The target is a SlyX family protein from a Treponema species.

Target sequence: MHTNISKIDRSPLPQFEIAAHRQASIRLCASLVKKAAIDYNLKTARDKELSTDIEIEKRIVALETKLAYLEDFVNQLQDVSVVHSKSIDGITAQCKAMSEKLRELADAAEEIPNRMPPHY

Starting binder: MEEEGEEETEEEERRRRRLRRLAELEARAIALLAALIRSARLAKNGKISPEEMKRRLNRYAEMADIILEEEDRV

Predicted structure:
Amino acid sequence: MHTNISKIDRSPLPQFEIAAHRQASIRLCASLVKKAAIDYNLKTARDKELSTDIEIEKRIVALETKLAYLEDFVNQLQDVSVVHSKSIDGITAQCKAMSEKLRELADAAEEIPNRMPPHY
Amino acid sequence: MEEEGEEETEEEERRRRRLRRLAELEARAIALLAALIRSARLAKNGKISPEEMKRRLNRYAEMADIILEEEDRV
Repeated sequence: MHTNISKIDRSPLPQFEIAAHRQASIRLCASLVKKAAIDYNLKTARDKELSTDIEIEKRIVALETKLAYLEDFVNQLQDVSVVHSKSIDGITAQCKAMSEKLRELADAAEEIPNRMPPHY
Repeated sequence: MEEEGEEETEEEERRRRRLRRLAELEARAIALLAALIRSARLAKNGKISPEEMKRRLNRYAEMADIILEEEDRV
């Protein structure tokens, strides 16, 4: 008794991992946008209250550094997103081809119920 | 003439549709963050007023909420 090979689960593992990765990226980007909006509004109100130019200058320099890193990060994300889309298409095509080959092999294996070893 | 593939094809198509929607949402989220970074640079350089920057940030935050709501439905 054996499980019919033609019933092999065709859920591609890369598609599940890709979906989780995309959801994480979506949530990260959206939360960074919302946090930046909140921080900017708080900073603007604080600047009106606080008067020390030196402390404000230090915070501006720190923000400039973070902006430069974020700009580079976004550029890389845009490039990677294009590469990921092409890779997903390629992996999907490979999974389809492998599924078709597995069906062919399963059909050939079930051509004759084989329960006896060869004659030796 | 195999009959078994219709349910598998429908499930595969549903997964493919979900991935496309997630990719579109991801592209929108990345573009939104890029727009925010560009606006922050303009505001730092005095190219847009603090009032305009506040308006843009409020708009970006609203768009981010819309993206998150759409992601929950995918």

All structures and binding outcomes here are a model's predictions, not measurements.

The first design changes the binder's first helix, L to R at position 25 and I to T at position 30. L25 rests against target I26, and I30 against target L77 and Q78. By the model, it is far less likely to bind than the starting binder, which remains the incumbent. No reliable binding arrangement emerges. Losing hydrophobic contact is the likely cause, though neither mutation can be blamed alone.

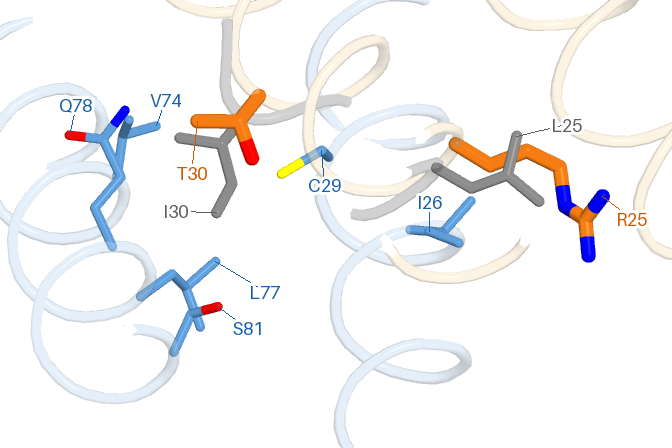
L to R at position 25 and I to T at position 30, old side chains gray and new ones orange, with target residues including I26, L77 and Q78 in blue. Here and below, any dashes link polar atoms that lie close in one sampled model; the discussion ignores those that don't recur across predictions.

Next comes R to M at position 15, where the arginine only grazes target P12 and Q15. The model finds binding more likely, and this design becomes the incumbent. M15 lies against target Q15 and F16, suggesting that a flexible nonpolar chain suits this partly aromatic patch. Binder L19 also gains a backbone hydrogen bond with target R22, and binder L33 reaches target F73.

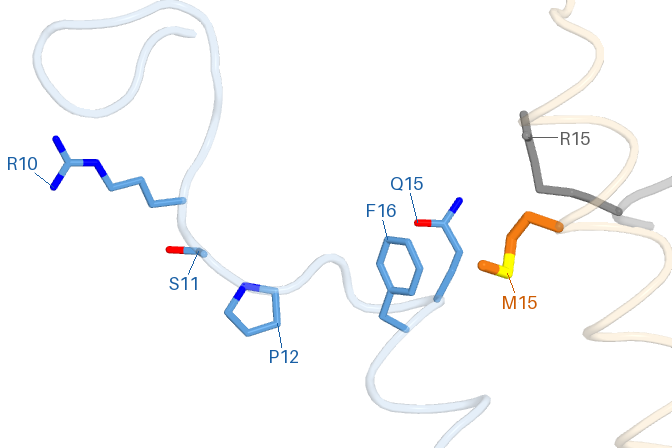
R to M at position 15, beside target P12, Q15 and F16.

L to H at position 19 replaces a leucine that touches target Q15, A19 and I88 and makes that backbone bond. The predicted chance of binding is about the same, so the incumbent stays. Histidine keeps those three neighbours without the bond, so the site seems not to require leucine.

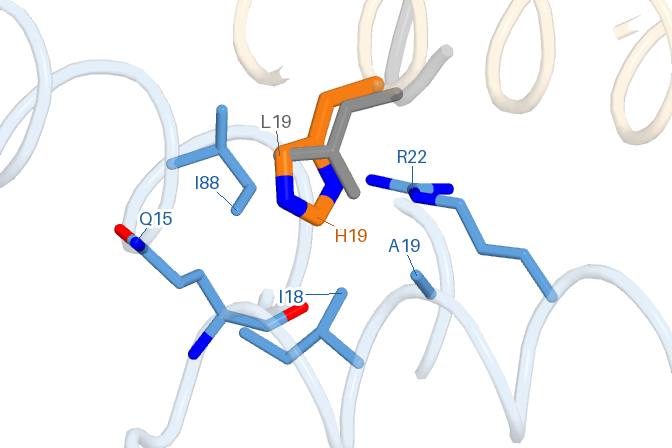
L to H at position 19, with target Q15, A19, R22 and I88.

On the binder's second helix, A to E at position 64 comes with E to W at position 71. A64 contacts target A30, V33 and K34, while binder E71 hydrogen-bonds to target Q23, touches I26 and forms a salt bridge with R27. Binding becomes far less likely in the model. Binder E64 retains only target A30 and V33, and W71 leans on target Q23 and R27 with neither polar link. Charge against a nonpolar patch, the lost links, or both could be responsible.

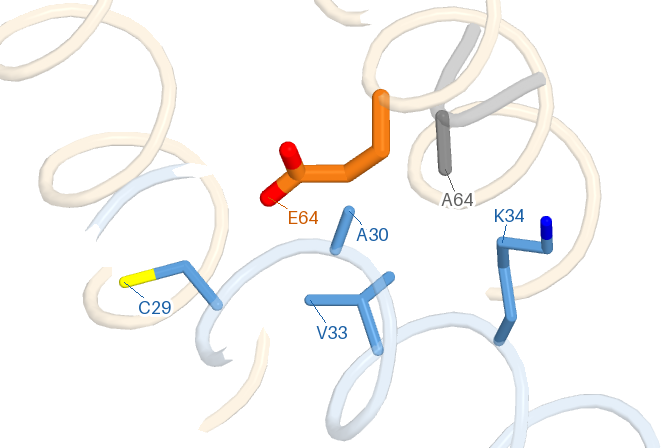
A to E at position 64, facing target A30, V33 and K34.

R to K at position 18 alters a residue hydrogen-bonded to target Q23. The model rates this design about as likely to bind as the incumbent, which is kept. Lysine makes no lasting contact, so the bond probably contributes little.

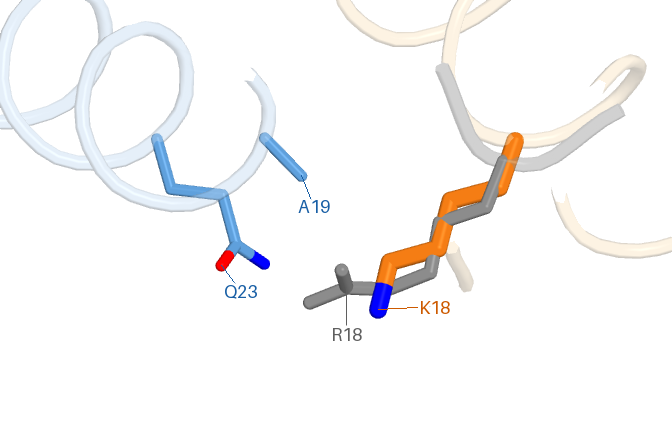
R to K at position 18, near target A19 and Q23.

Another design pairs L to M at position 19 with I to M at position 37. L19 meets target Q15, A19, R22 and I88, and I37 meets target L70 and E71. It is less likely to bind, by the model, and is dropped. M19 touches target Q15, I18 and A19, M37 adds target L67, and binder L33 loses target F73. Since position 19 tolerates histidine, suspicion falls on losing the branched isoleucine, but that mutation is not tested alone.

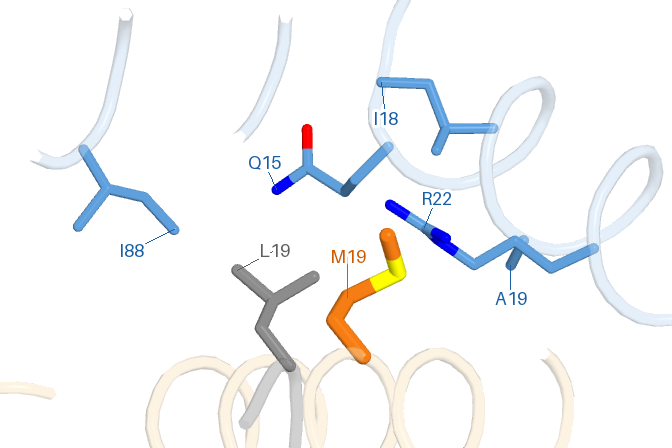
L to M at position 19, among target Q15, I18, A19 and R22.

L to A at position 36 is combined with A to D at position 43. L36 sits against target V33 and A36, whereas A43 has no steady partner. This pair is predicted to make binding more likely and is carried forward. The new alanine makes no stable contact, but D43 lies against target Y40 and hydrogen-bonds to it. Binder K54 also reaches that tyrosine, and binder A61 meets target K34. The gain may come from the carboxylate's bond, from a smaller residue letting the helices settle, or from both.

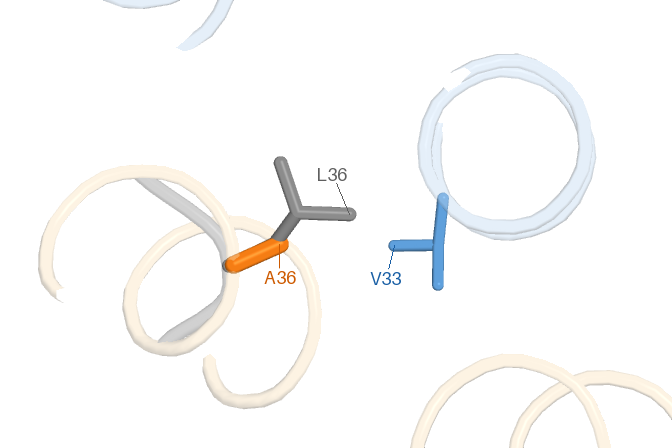
L to A at position 36 near target V33, with the old binder laid onto the new pose.

E to Q at position 26 neutralizes a residue that contacts target R22, S25, I26 and V74, with a salt bridge to R22 and a hydrogen bond to S25. The modelled likelihood of binding hardly moves, and the incumbent stands. Glutamine loses the bridge but keeps the hydrogen bond, so the charge appears dispensable.

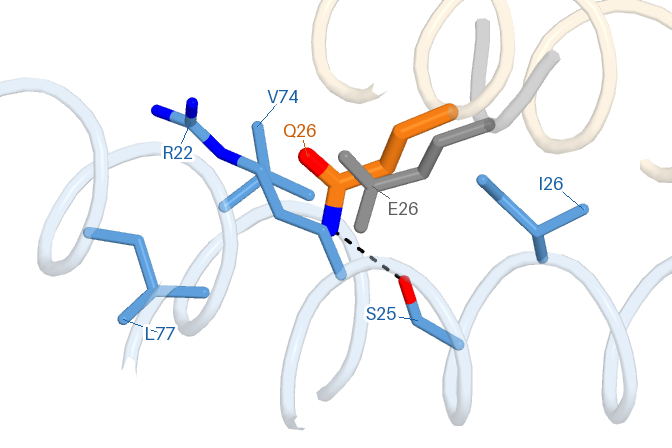
E to Q at position 26, with target R22, S25, I26 and V74.

The following design joins L to F at position 22 to the same E to Q at position 26. L22 touches target A19, R22 and Q23, and E26 has the contacts just described. By the model, the result is more likely to bind, and it becomes the incumbent. F22 covers target A19 and R22, while Q26 now hydrogen-bonds to both target R22 and S25. Because glutamine alone makes little difference, phenylalanine seems decisive, at least alongside it. Its flat ring may hold the arginine where the amide can reach it.

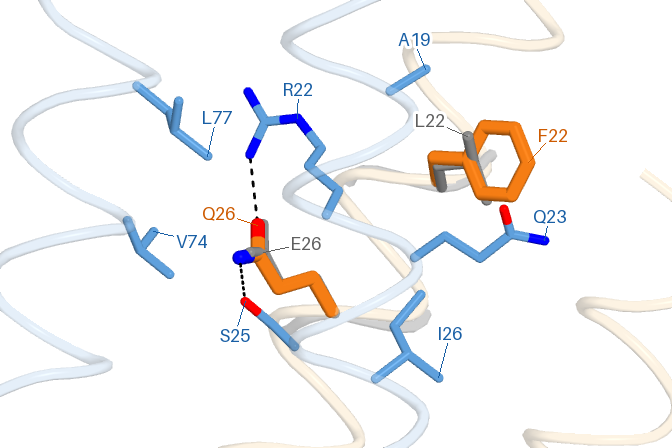
L to F at position 22 and E to Q at position 26, around target A19, R22 and S25.

A to Q at position 23 accompanies N to L at position 58. A23 touches target R22, and N58 hydrogen-bonds to target N41. Binding is predicted to be about as likely as before, so neither is kept. The glutamine adds a hydrogen bond to target Q78, while the leucine merely brushes target N41. Gain and loss may cancel, or both may be minor.

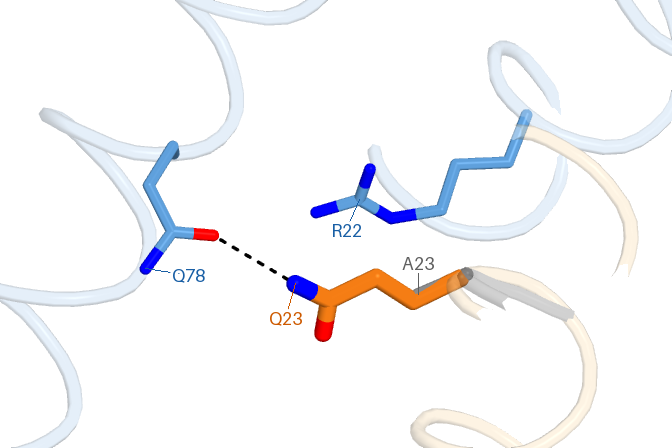
A to Q at position 23, with target R22 and Q78.

R to K at position 18 returns, together with A to L at position 40. R18 now has no steady contact, and A40 touches target I60. The model sees no real change in the chance of binding, and the incumbent holds. K18 stays free and L40 meets the same isoleucine, so the extra bulk apparently finds nothing new to grip.

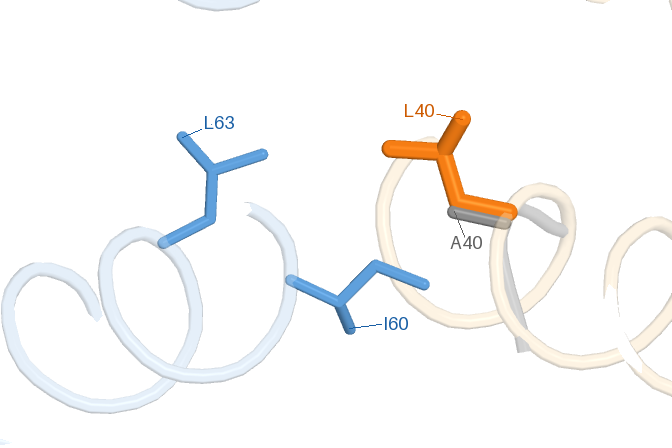
A to L at position 40, beside target I60 and L63.

R to K at position 18 is then tried alone, again replacing an arginine without a target partner. The design is about equally likely to bind in the model and is set aside. Lysine is just as unengaged, as expected for a position outside the interface.

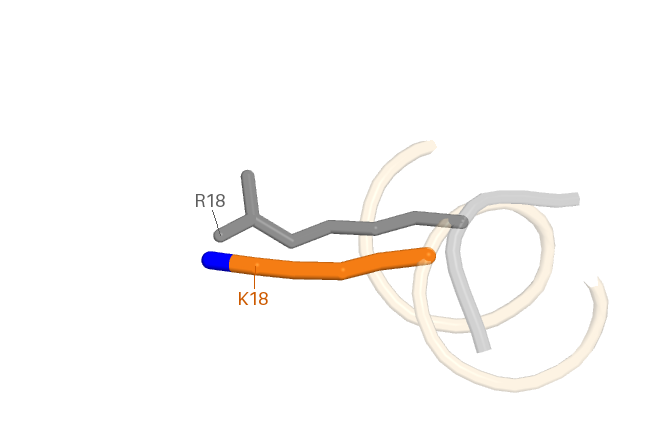
R to K at position 18, with no target residue close enough to draw.

A to N at position 61 changes a second-helix residue lying against target K34. The model makes this design far less likely to bind. The binder shifts, N61 scarcely reaches the lysine, and contacts vanish between binder L57 and target A36 and between binder D65 and target K34. There is probably too little room here for a larger, polar side chain.

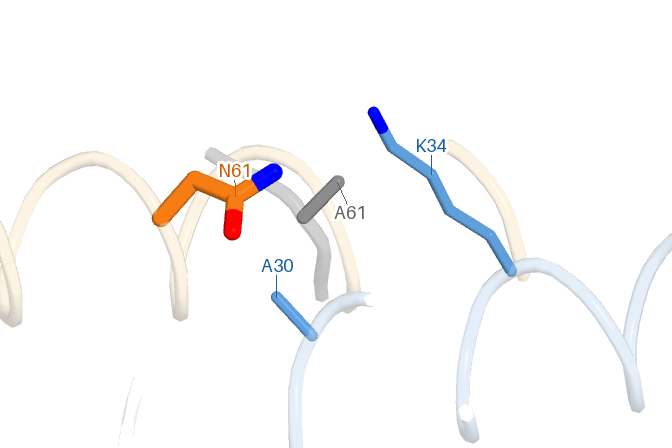
A to N at position 61 near target A30 and K34, with the old binder laid onto the new pose.

L to Q at position 19 is paired with A to Y at position 23. L19 contacts target Q15 and A19, and A23 contacts target R22. Predicted binding is about as likely, leaving the incumbent in place. Q19 trades packing for a hydrogen bond to the backbone of target Q15, and Y23 stays on target R22. Both positions seem permissive.

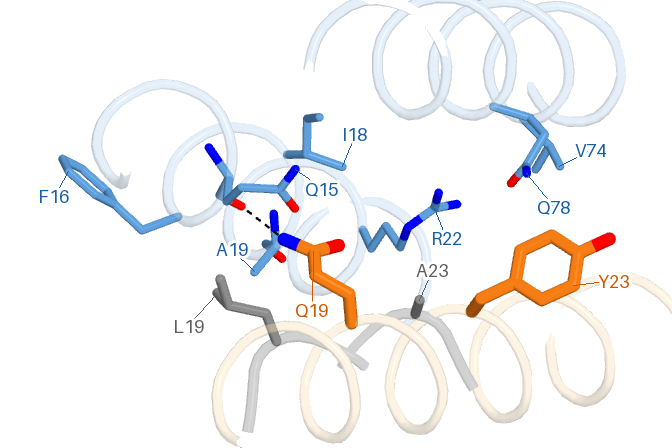
L to Q at position 19 and A to Y at position 23, with target Q15, A19 and R22.

I to V at position 30 comes with L to F at position 32. I30 rests on target L70 and V74, while binder L32 only skims target V33. The computed chance of binding is essentially unchanged, and the pair is not adopted. V30 makes glancing contacts with target C29, L67, E71 and V74, and F32 remains marginal. Close packing at position 30 appears unnecessary, at least with a nonpolar replacement.

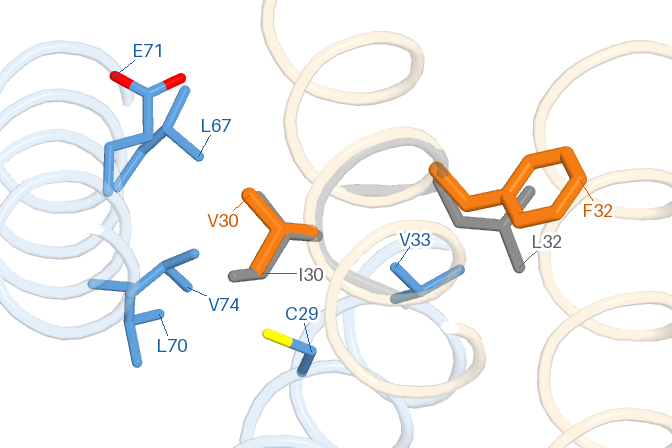
I to V at position 30 and L to F at position 32, near target V33, L70 and V74.

A to E at position 29 is tried with A to G at position 34. A29 sits against target I26 and C29, and A34 against target L67. Binding is far less likely, according to the model. E29 keeps both neighbours and adds target A30, hydrogen-bonding to its backbone, but G34 loses its contact. Burying a carboxylate may cost more than the bond repays, and glycine may loosen the helix. The two effects cannot be separated.

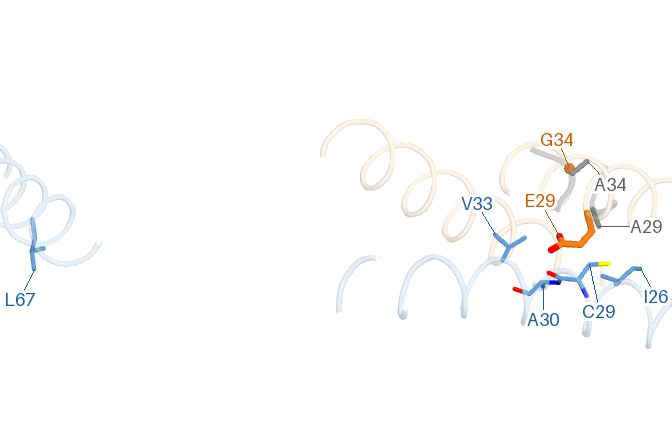
A to E at position 29 and A to G at position 34, with target I26, C29, A30 and L67.

The best design overall carries R to M at position 15, L to F at position 22, E to Q at position 26, L to A at position 36 and A to D at position 43. By the model, it is far more likely to bind than the start, and its interface is predicted with confidence.

Final binder: MEEEGEEETEEEERMRRRLRRFAELQARAIALLAAAIRSARLDKNGKISPEEMKRRLNRYAEMADIILEEEDRV

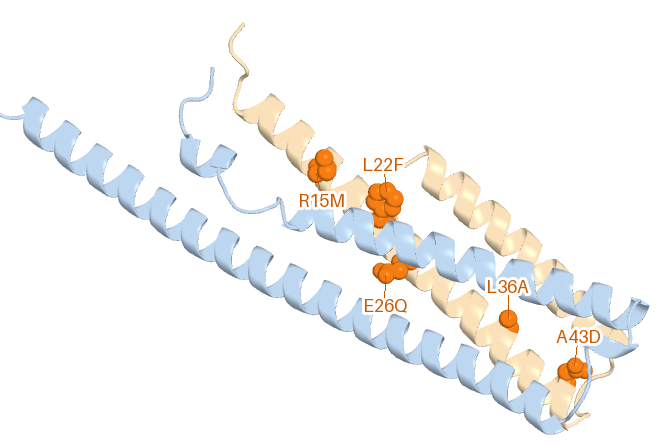
The whole final complex, target pale blue and binder pale orange, with side chains that differ from the start as orange spheres.

The predictions favor a nonpolar face on the binder's first helix, with L25, A29, I30, L33, A34 and I37 against target I26, C29, V33, L63, L67, L70 and V74. Toward one end, they favor an aromatic ring at position 22 and a hydrogen-bonding side chain at 26 around target R22 and S25. Methionine is preferred to arginine at 15, although it keeps no steady contact in the final complex. Toward the other end, aspartate at 43 against target Y40 is favored together with alanine at 36, while binder R41 and K44 form salt bridges to the acidic patch of target E57 and E64.

On the second helix, the favored design keeps small residues at 61 and 64 beside target K34, leucines at 57 and 68 for packing, and acids at 65 and 71 to pair with target K34 and R27. Binder positions 18, 19, 23, 32, 40 and 58 accept at least some substitutions with little predicted effect. The clearest single mutation to avoid is asparagine at 61. The other warnings come from paired mutations and are less certain: charge at 25, 29 or 64, threonine at 30, glycine at 34, methionines at 19 and 37 together, and tryptophan in place of the salt-bridging glutamate at 71.